# Fitting a minibinder to a greasy, acidic helix

How does a small protein cover a surface that is oily in one stretch and charged in the next? This site on p53 and DNA damage-regulated protein 1 is a helix, flanked by loops, that runs from leucines and valines into a cluster of glutamates. Hydrocarbon readily gives up its surrounding water, while a carboxylate needs polar partners in exchange.

The structures here are predictions, and each binding outcome is computed from them, not measured.

Target sequence: MRSGSRNGDPGVARQPQELVGGMLSPEAERVLRYLVEVEELAEEVLADQRQIVDLDTKRNQNREGLRALQKDLSLSEDVMVCFGNMFIKMPHPETKEMIEKDQDHLDKEIEKLRKQLKVKVNRLFEAQGKPELKGFNLNPLNQDELKALKVILKG

Starting binder, 91 residues: SEAERRRRLRRQARSIIRRAERYLEDDDDDDDDDEELDEILADARRILEELGVWELVRPQLERLRRSGNRRAAARFLLNVMRVVFPFLGQQ

A model of the two together, with the target as the first chain:
Amino acid sequence: MRSGSRNGDPGVARQPQELVGGMLSPEAERVLRYLVEVEELAEEVLADQRQIVDLDTKRNQNREGLRALQKDLSLSEDVMVCFGNMFIKMPHPETKEMIEKDQDHLDKEIEKLRKQLKVKVNRLFEAQGKPELKGFNLNPLNQDELKALKVILKG
Amino acid sequence: SEAERRRRLRRQARSIIRRAERYLEDDDDDDDDDEELDEILADARRILEELGVWELVRPQLERLRRSGNRRAAARFLLNVMRVVFPFLGQQ
Repeated sequence: MRSGSRNGDPGVARQPQELVGGMLSPEAERVLRYLVEVEELAEEVLADQRQIVDLDTKRNQNREGLRALQKDLSLSEDVMVCFGNMFIKMPHPETKEMIEKDQDHLDKEIEKLRKQLKVKVNRLFEAQGKPELKGFNLNPLNQDELKALKVILKG
Repeated sequence: SEAERRRRLRRQARSIIRRAERYLEDDDDDDDDDEELDEILADARRILEELGVWELVRPQLERLRRSGNRRAAARFLLNVMRVVFPFLGQQ
């Protein structure tokens, strides 16, 4: 029914490829390219989120270690450390300092990753907001992933 | 005819969408050799190849499959088919 070339335009060499053999239109391909971009960004966001969670877990373990050392200060200046089949007495202040330096490093790395994550999340939401995608109800992140992301970005 | 082909492709795409949705709604995280997902992907590949867009989606799909995250691969495929489905009814 639709006839797009009734006027005598001089573009005689142009063939409309979107009319060939039931292939998807250029519009459909463009929407799929945007979808792929959104999915790639979502994967990057989730990867950064997982890395932050892993580092935060280590930071929490170190915090419990520091509490244990504080409880023992009045009892001993040295800490017994198991190294293989041997117990080695290590100075309590050196152990505490080592953990505190690790905490400093972890704090800095987590903050660096949070800043990167904020940038990537903004890019993801920008890509999702493209008008070509609005009619498709696409959800690259599930509700649990969104909740976890919100917690990380608020802290 | 082209109309019959489009009706077939719409039927097949709808079937794939429903199967992917059921796969994702199943809270059972079975094992590494989920044959159901492989069958859904194979059927979707045939449609996407016929439509000329398989190479557009293949790199991301293979990346997700290689990572071992089957549910992410299924969700990506579901989104792909949801984009494709409305265009199968256009004239």

Numbered residues belong to the binder unless identified as the target's.

## 1. Positions 5, 56 and 83

What happens with phenylalanine in place of Arg5 (helix 1), alanine in place of Leu56 (helix 3) and isoleucine in place of Val83 (helix 4)?

Result: Computed binding goes down. Position 5 loses its hydrogen bond to the backbone of target Gly22, and Ala56 no longer reaches target Leu32 and Arg33. Ile83 stays among hydrophobic residues, trading target Leu138 for Leu35. Any of these could contribute.

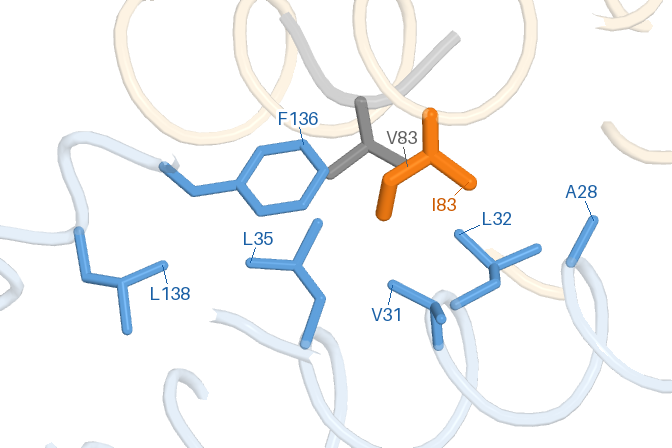
Isoleucine (orange) in place of Val83 (gray), with target residues including Val31, Leu32, Leu35 and Phe136 (blue). Each close-up shows one of several predicted models, with close polar atoms joined by dashes; the description keeps to bonds found in a majority of the models.

## 2. Positions 60, 69 and 85

What about asparagine in place of Gln60 (helix 3), arginine in place of Asn69 (a loop) and histidine in place of Phe85 (helix 4)?

Result: Predicted affinity increases, and all three substitutions carry forward into the best design so far. Gln60 hydrogen-bonds to target Glu43, whereas the shorter Asn60 bonds to target Glu39 and the Val36 backbone. Position 69, previously unengaged, now forms a salt bridge with target Glu43, despite the like charge of target Arg50 nearby. His85 has no lasting contact, so better pairing with the acidic patch is the likeliest explanation.

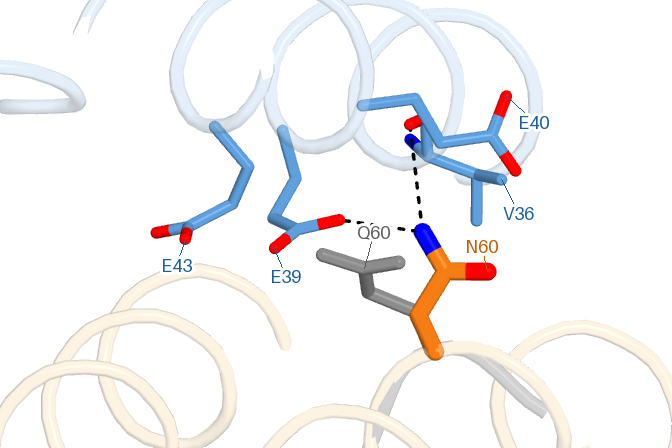
Asparagine in place of Gln60, with target Val36, Glu39, Glu40 and Glu43.

## 3. Positions 63, 75 and 83

How does the binder fare with aspartate in place of Arg63 (helix 3), phenylalanine in place of Arg75 (helix 4) and arginine in place of Val83?

Result: It is a far poorer predicted binder. Salt bridges from Arg63 to target Glu39 and from Arg75 to target Glu145 disappear. Arg83 lies against target Val31, Leu32 and Phe136, where burying a charge is probably costly.

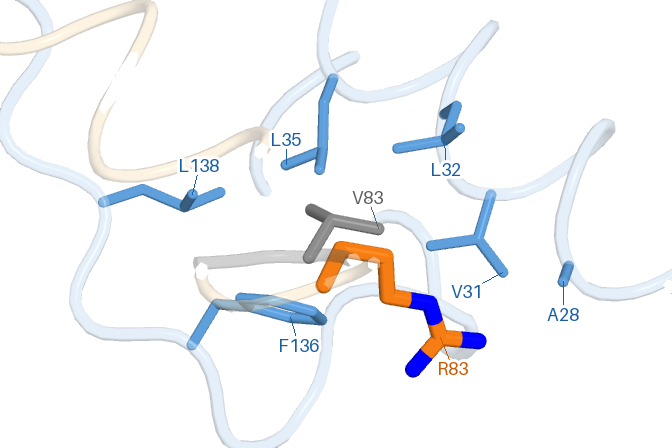
Arginine in place of Val83, with target Val31, Leu32 and Phe136.

## 4. Positions 5, 51 and 76

What follows from glutamate in place of Arg5, glycine in place of Leu51 (helix 2) and aspartate in place of Phe76 (helix 4)?

Result: Computed binding goes down sharply. All three positions disengage, and the binder shifts. Phe76 covers target Leu35, Val36 and Glu39; aspartate presumably offers too little nonpolar surface and is repelled by the glutamate.

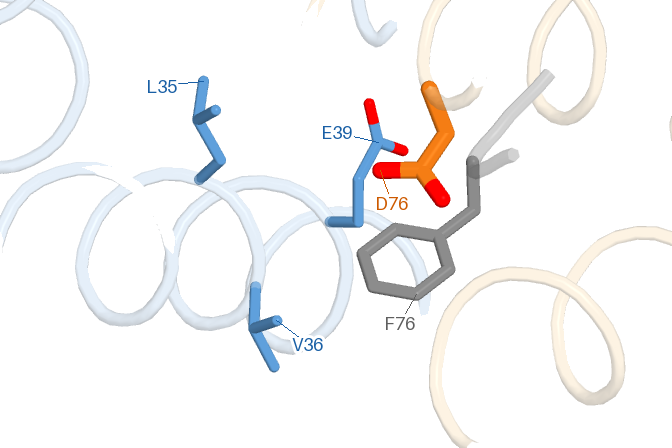
Aspartate in place of Phe76, with target Leu35, Val36 and Glu39.

## 5. Positions 69, 82 and 87

Suppose we put tryptophan in place of Arg69 and, on helix 4, tyrosine in place of Arg82 and tryptophan in place of Phe87?

Result: The set is predicted to be harmful. Trp69 rests against target Glu43, Leu46 and Arg50 but cannot form a salt bridge. Trp87 leaves target Glu27, Val31 and Phe136 for Leu24 and Ser25. Added ring surface apparently does not repay these losses.

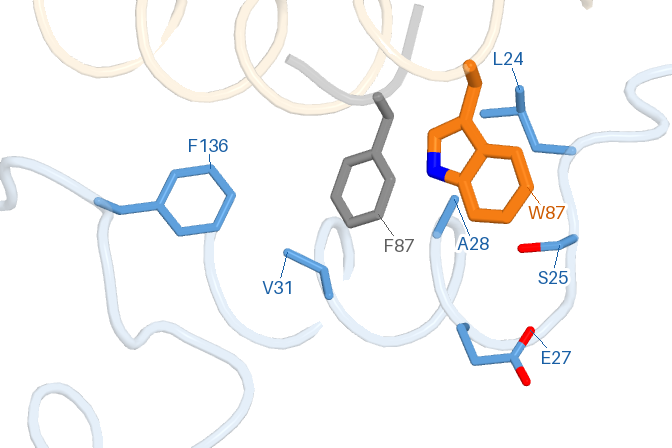
Tryptophan in place of Phe87, with target Leu24, Ser25, Ala28 and Phe136.

## 6. Positions 82, 83 and 84

How does helix 4 take leucine in place of Arg82, lysine in place of Val83 and leucine in place of Val84?

Result: Predicted affinity decreases greatly. Leu84 moves from target Leu32 to Leu24, and Asn60 loses its hydrogen bonds. Lys83 brings a charge against target Val31, Leu32 and Phe136, again suggesting a burial penalty.

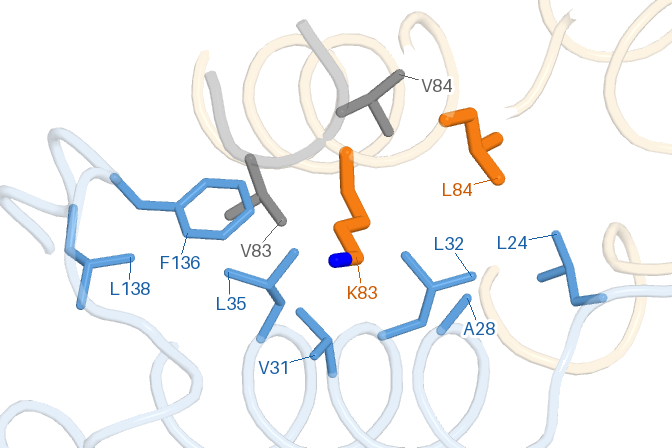
Lysine in place of Val83 and leucine in place of Val84, with target Leu24, Val31, Leu32 and Phe136.

## 7. Positions 5, 53 and 86

What would you expect from glutamate in place of Arg5, threonine in place of Val53 (helix 3) and lysine in place of Pro86 (helix 4)?

Result: Computed binding holds about level, and the substitutions are dropped. Glu5 still meets target Met23. Thr53, shaped much like valine, keeps target Leu32 while losing Leu24, and Lys86 leans on target Phe136.

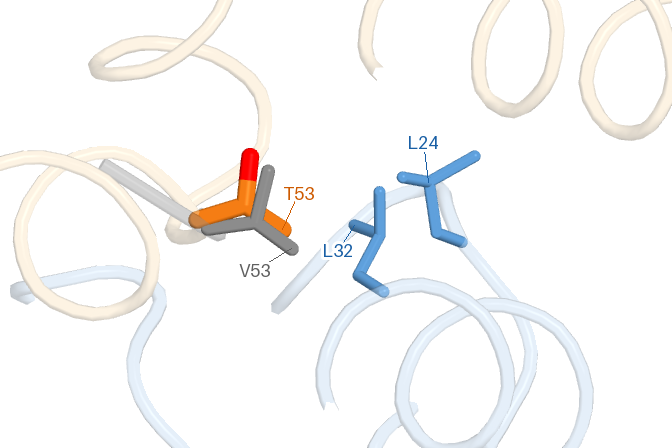
Threonine in place of Val53, with target Leu24 and Leu32.

## 8. Positions 51, 75 and 76

And histidine in place of Leu51, tyrosine in place of Arg75 and isoleucine in place of Phe76?

Result: This candidate is a much poorer predicted binder. It cannot be placed reliably on the target, so contacts offer no explanation. Losing the Phe76 ring is one suspect.

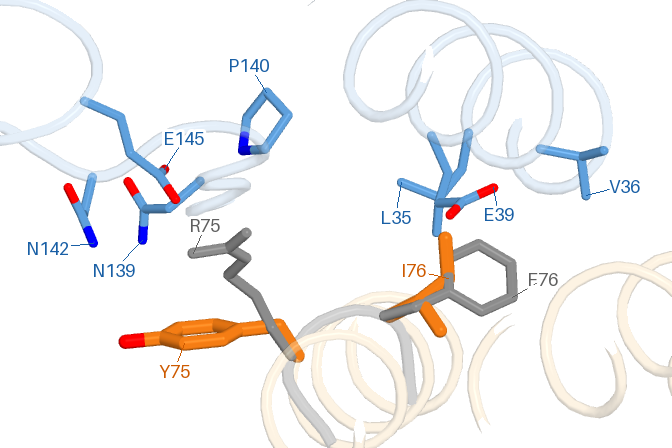
Tyrosine in place of Arg75 and isoleucine in place of Phe76, overlaid on the earlier pose, with target Leu35, Val36, Glu39 and Glu145.

## 9. Positions 5, 63 and 82

Where do valine in place of Arg5, glutamate in place of Arg63 and leucine in place of Arg82 lead?

Result: They are predicted to be roughly harmless, but are not kept. Position 63 gives up its salt bridge to target Glu39 and lies against Glu43. New contacts may compensate: Leu82 meets target Phe136, and Asn79 bonds to the backbone of target Asn137.

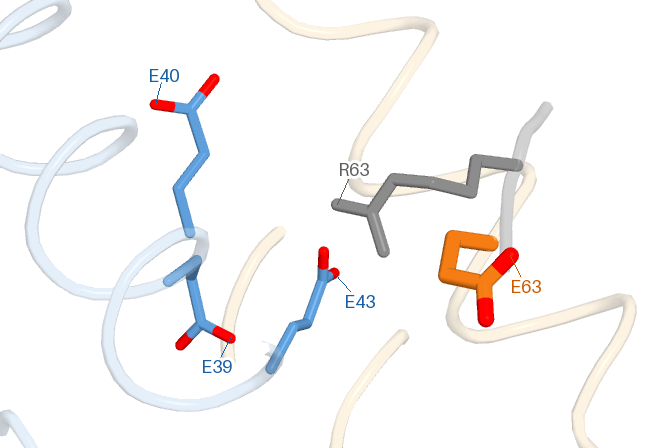
Glutamate in place of Arg63, with target Glu39, Glu40 and Glu43.

## 10. Positions 5, 56 and 75

What comes of glycine in place of Arg5, histidine in place of Leu56 and glutamate in place of Arg75?

Result: Predicted affinity is about unchanged, so the best design so far stands. The binder shifts, and these positions lose their respective contacts with target Met23, Leu32 and Arg33, and Glu145. Those interactions seem dispensable.

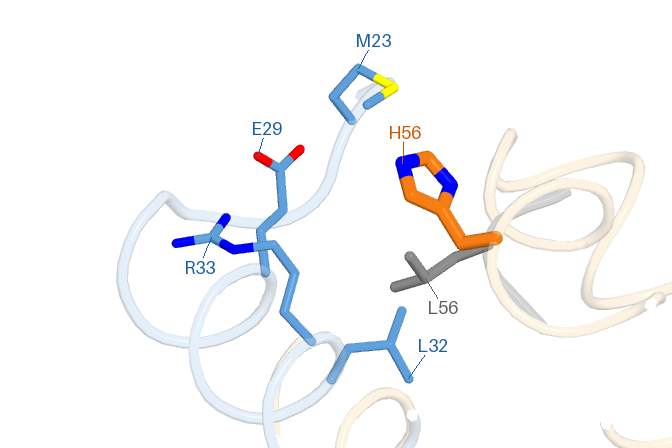
Histidine in place of Leu56, with target Met23, Glu29, Leu32 and Arg33.

## 11. Positions 69, 80 and 87

How about lysine in place of Arg69, alanine in place of Val80 (helix 4) and leucine in place of Phe87?

Result: Computed binding goes far down. Lys69 preserves the salt bridge to target Glu43, but Ala80 only grazes target Leu32 and Leu35. Of the ring's partners, Leu87 retains only target Ala28. Thinner hydrophobic packing is a plausible cause.

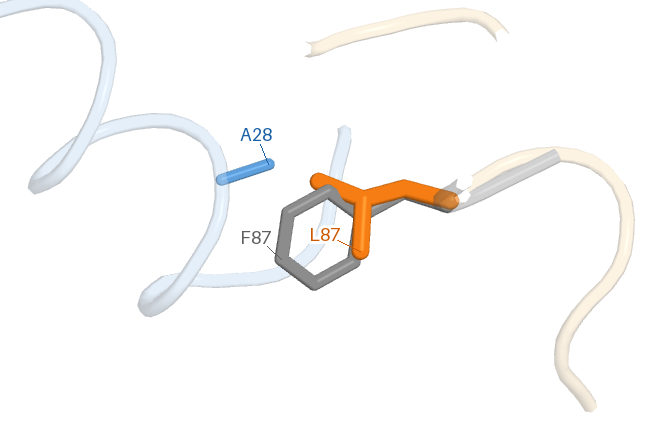
Leucine in place of Phe87, with target Ala28 and the old binder overlaid on the new pose.

## 12. Positions 76, 79 and 87

What if helix 4 carries leucine in place of Phe76, glutamine in place of Asn79 and leucine in place of Phe87?

Result: The combination is predicted to be very harmful. Gln79 keeps the same neighbours, but Leu76 loses target Leu35, and Leu87 abandons the ring's partners for target Leu24. Leucine probably cannot span what a flat ring covers.

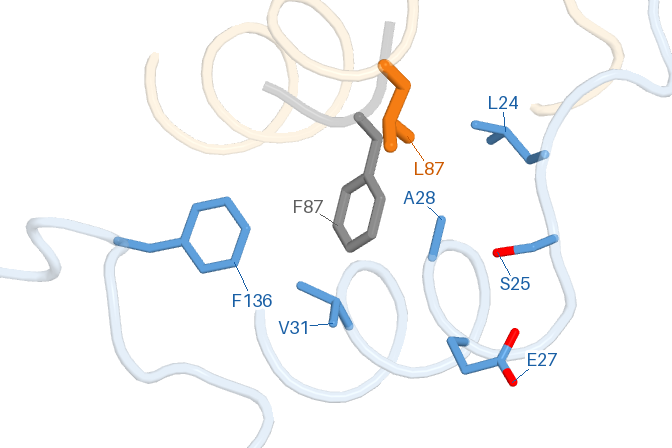
Leucine in place of Phe87, with target Leu24, Ala28, Val31 and Phe136.

## 13. Positions 50, 76 and 82

What do glutamine in place of Glu50 (helix 2), tryptophan in place of Phe76 and isoleucine in place of Arg82 do?

Result: Predicted affinity decreases steeply. Positions 50 and 82 hardly engage before or after, and Trp76 keeps phenylalanine's partners. However, Asn60 and Arg63 lose their polar bonds to target Glu39, so the larger ring may disturb that network.

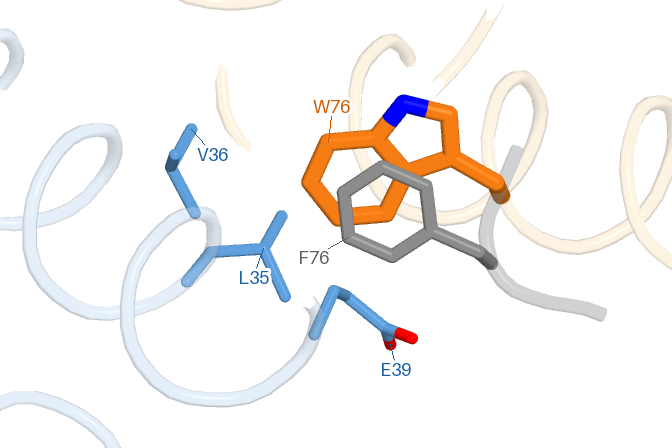
Tryptophan in place of Phe76, with target Leu35, Val36 and Glu39.

## 14. Positions 51, 56 and 75

What would you expect from alanine in place of Leu51, alanine in place of Leu56 and tyrosine in place of Arg75?

Result: This is a better predicted binder, and all three substitutions carry forward. The alanines merely brush the target, while Tyr75 trades the salt bridge to target Glu145 for packing against Asn137 and Asn139. The binder shifts, and Arg69 now also reaches target Leu46, Glu145 and the Pro140 backbone. Ala56 and Tyr75 each appear in poorer candidates too, so the gain may depend on the combination.

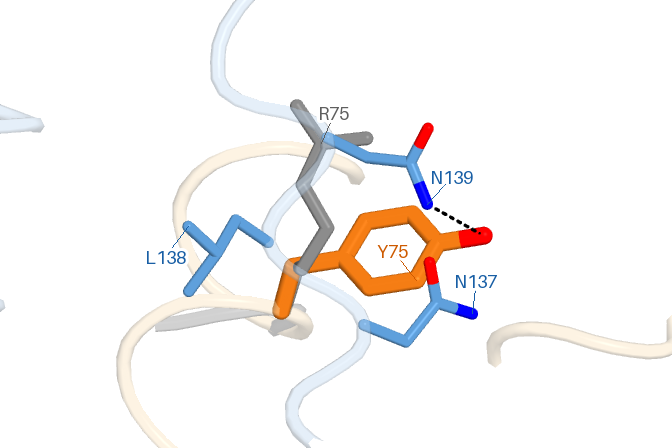
Tyrosine in place of Arg75, with target Asn137, Leu138 and Asn139 and the old binder overlaid on the new pose.

## 15. Positions 56, 69 and 76

What happens with proline in place of Ala56, tryptophan in place of Arg69 and isoleucine in place of Phe76?

Result: Computed binding goes down heavily. No trustworthy arrangement emerges, so we can only guess: proline may distort helix 3, while Arg69's charge and Phe76's ring are both gone.

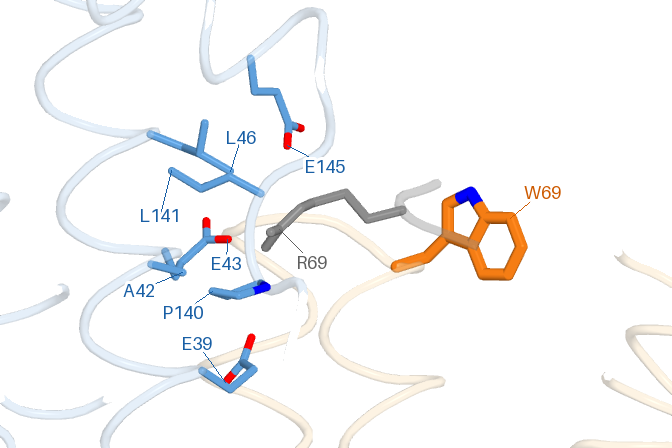
Tryptophan in place of Arg69, overlaid on the earlier pose, with target Glu43, Leu46, Pro140 and Glu145.

## What does this target want?

Candidate 14 is the best overall, a far better predicted binder than the start. It carries Ala51, Ala56, Asn60, Arg69, Tyr75 and His85.

Final sequence: SEAERRRRLRRQARSIIRRAERYLEDDDDDDDDDEELDEILADARRILEEAGVWEAVRPNLERLRRSGRRRAAAYFLLNVMRVVHPFLGQQ

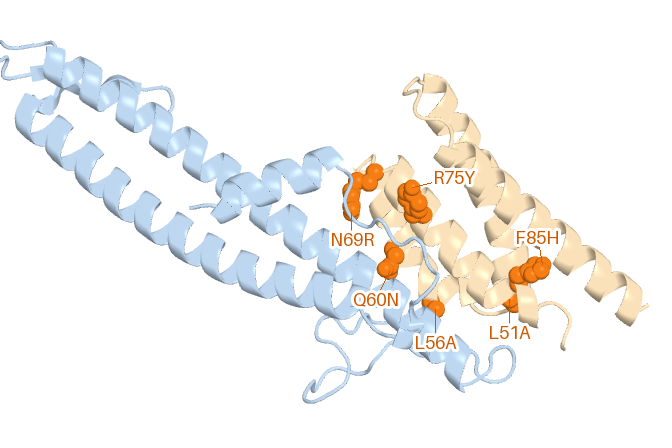
The final complex, with the target pale blue, the binder pale orange and side chains that differ from the start as orange spheres.

Substitutions always come in threes here, so individual preferences are inferences. Along helix 4, the predictions favor closely fitted hydrophobic side chains: Phe76 over target Leu35 and Val36, Val80 on target Leu32, Val83 against target Val31 and Phe136, and Phe87 beside target Leu24 and Ala28.

At the acidic end, they favor a short hydrogen-bond donor, Asn60, facing target Glu39, and a long cation, Arg69, bridging target Glu43 and Glu145. Tyr75 suits the target's loop when accompanied by alanines at 51 and 56, while position 5 tolerates varied chemistry.

The predictions disfavor charge at 83, a smaller side chain at 80, and every replacement tried for Phe76 or Phe87, whether larger or smaller.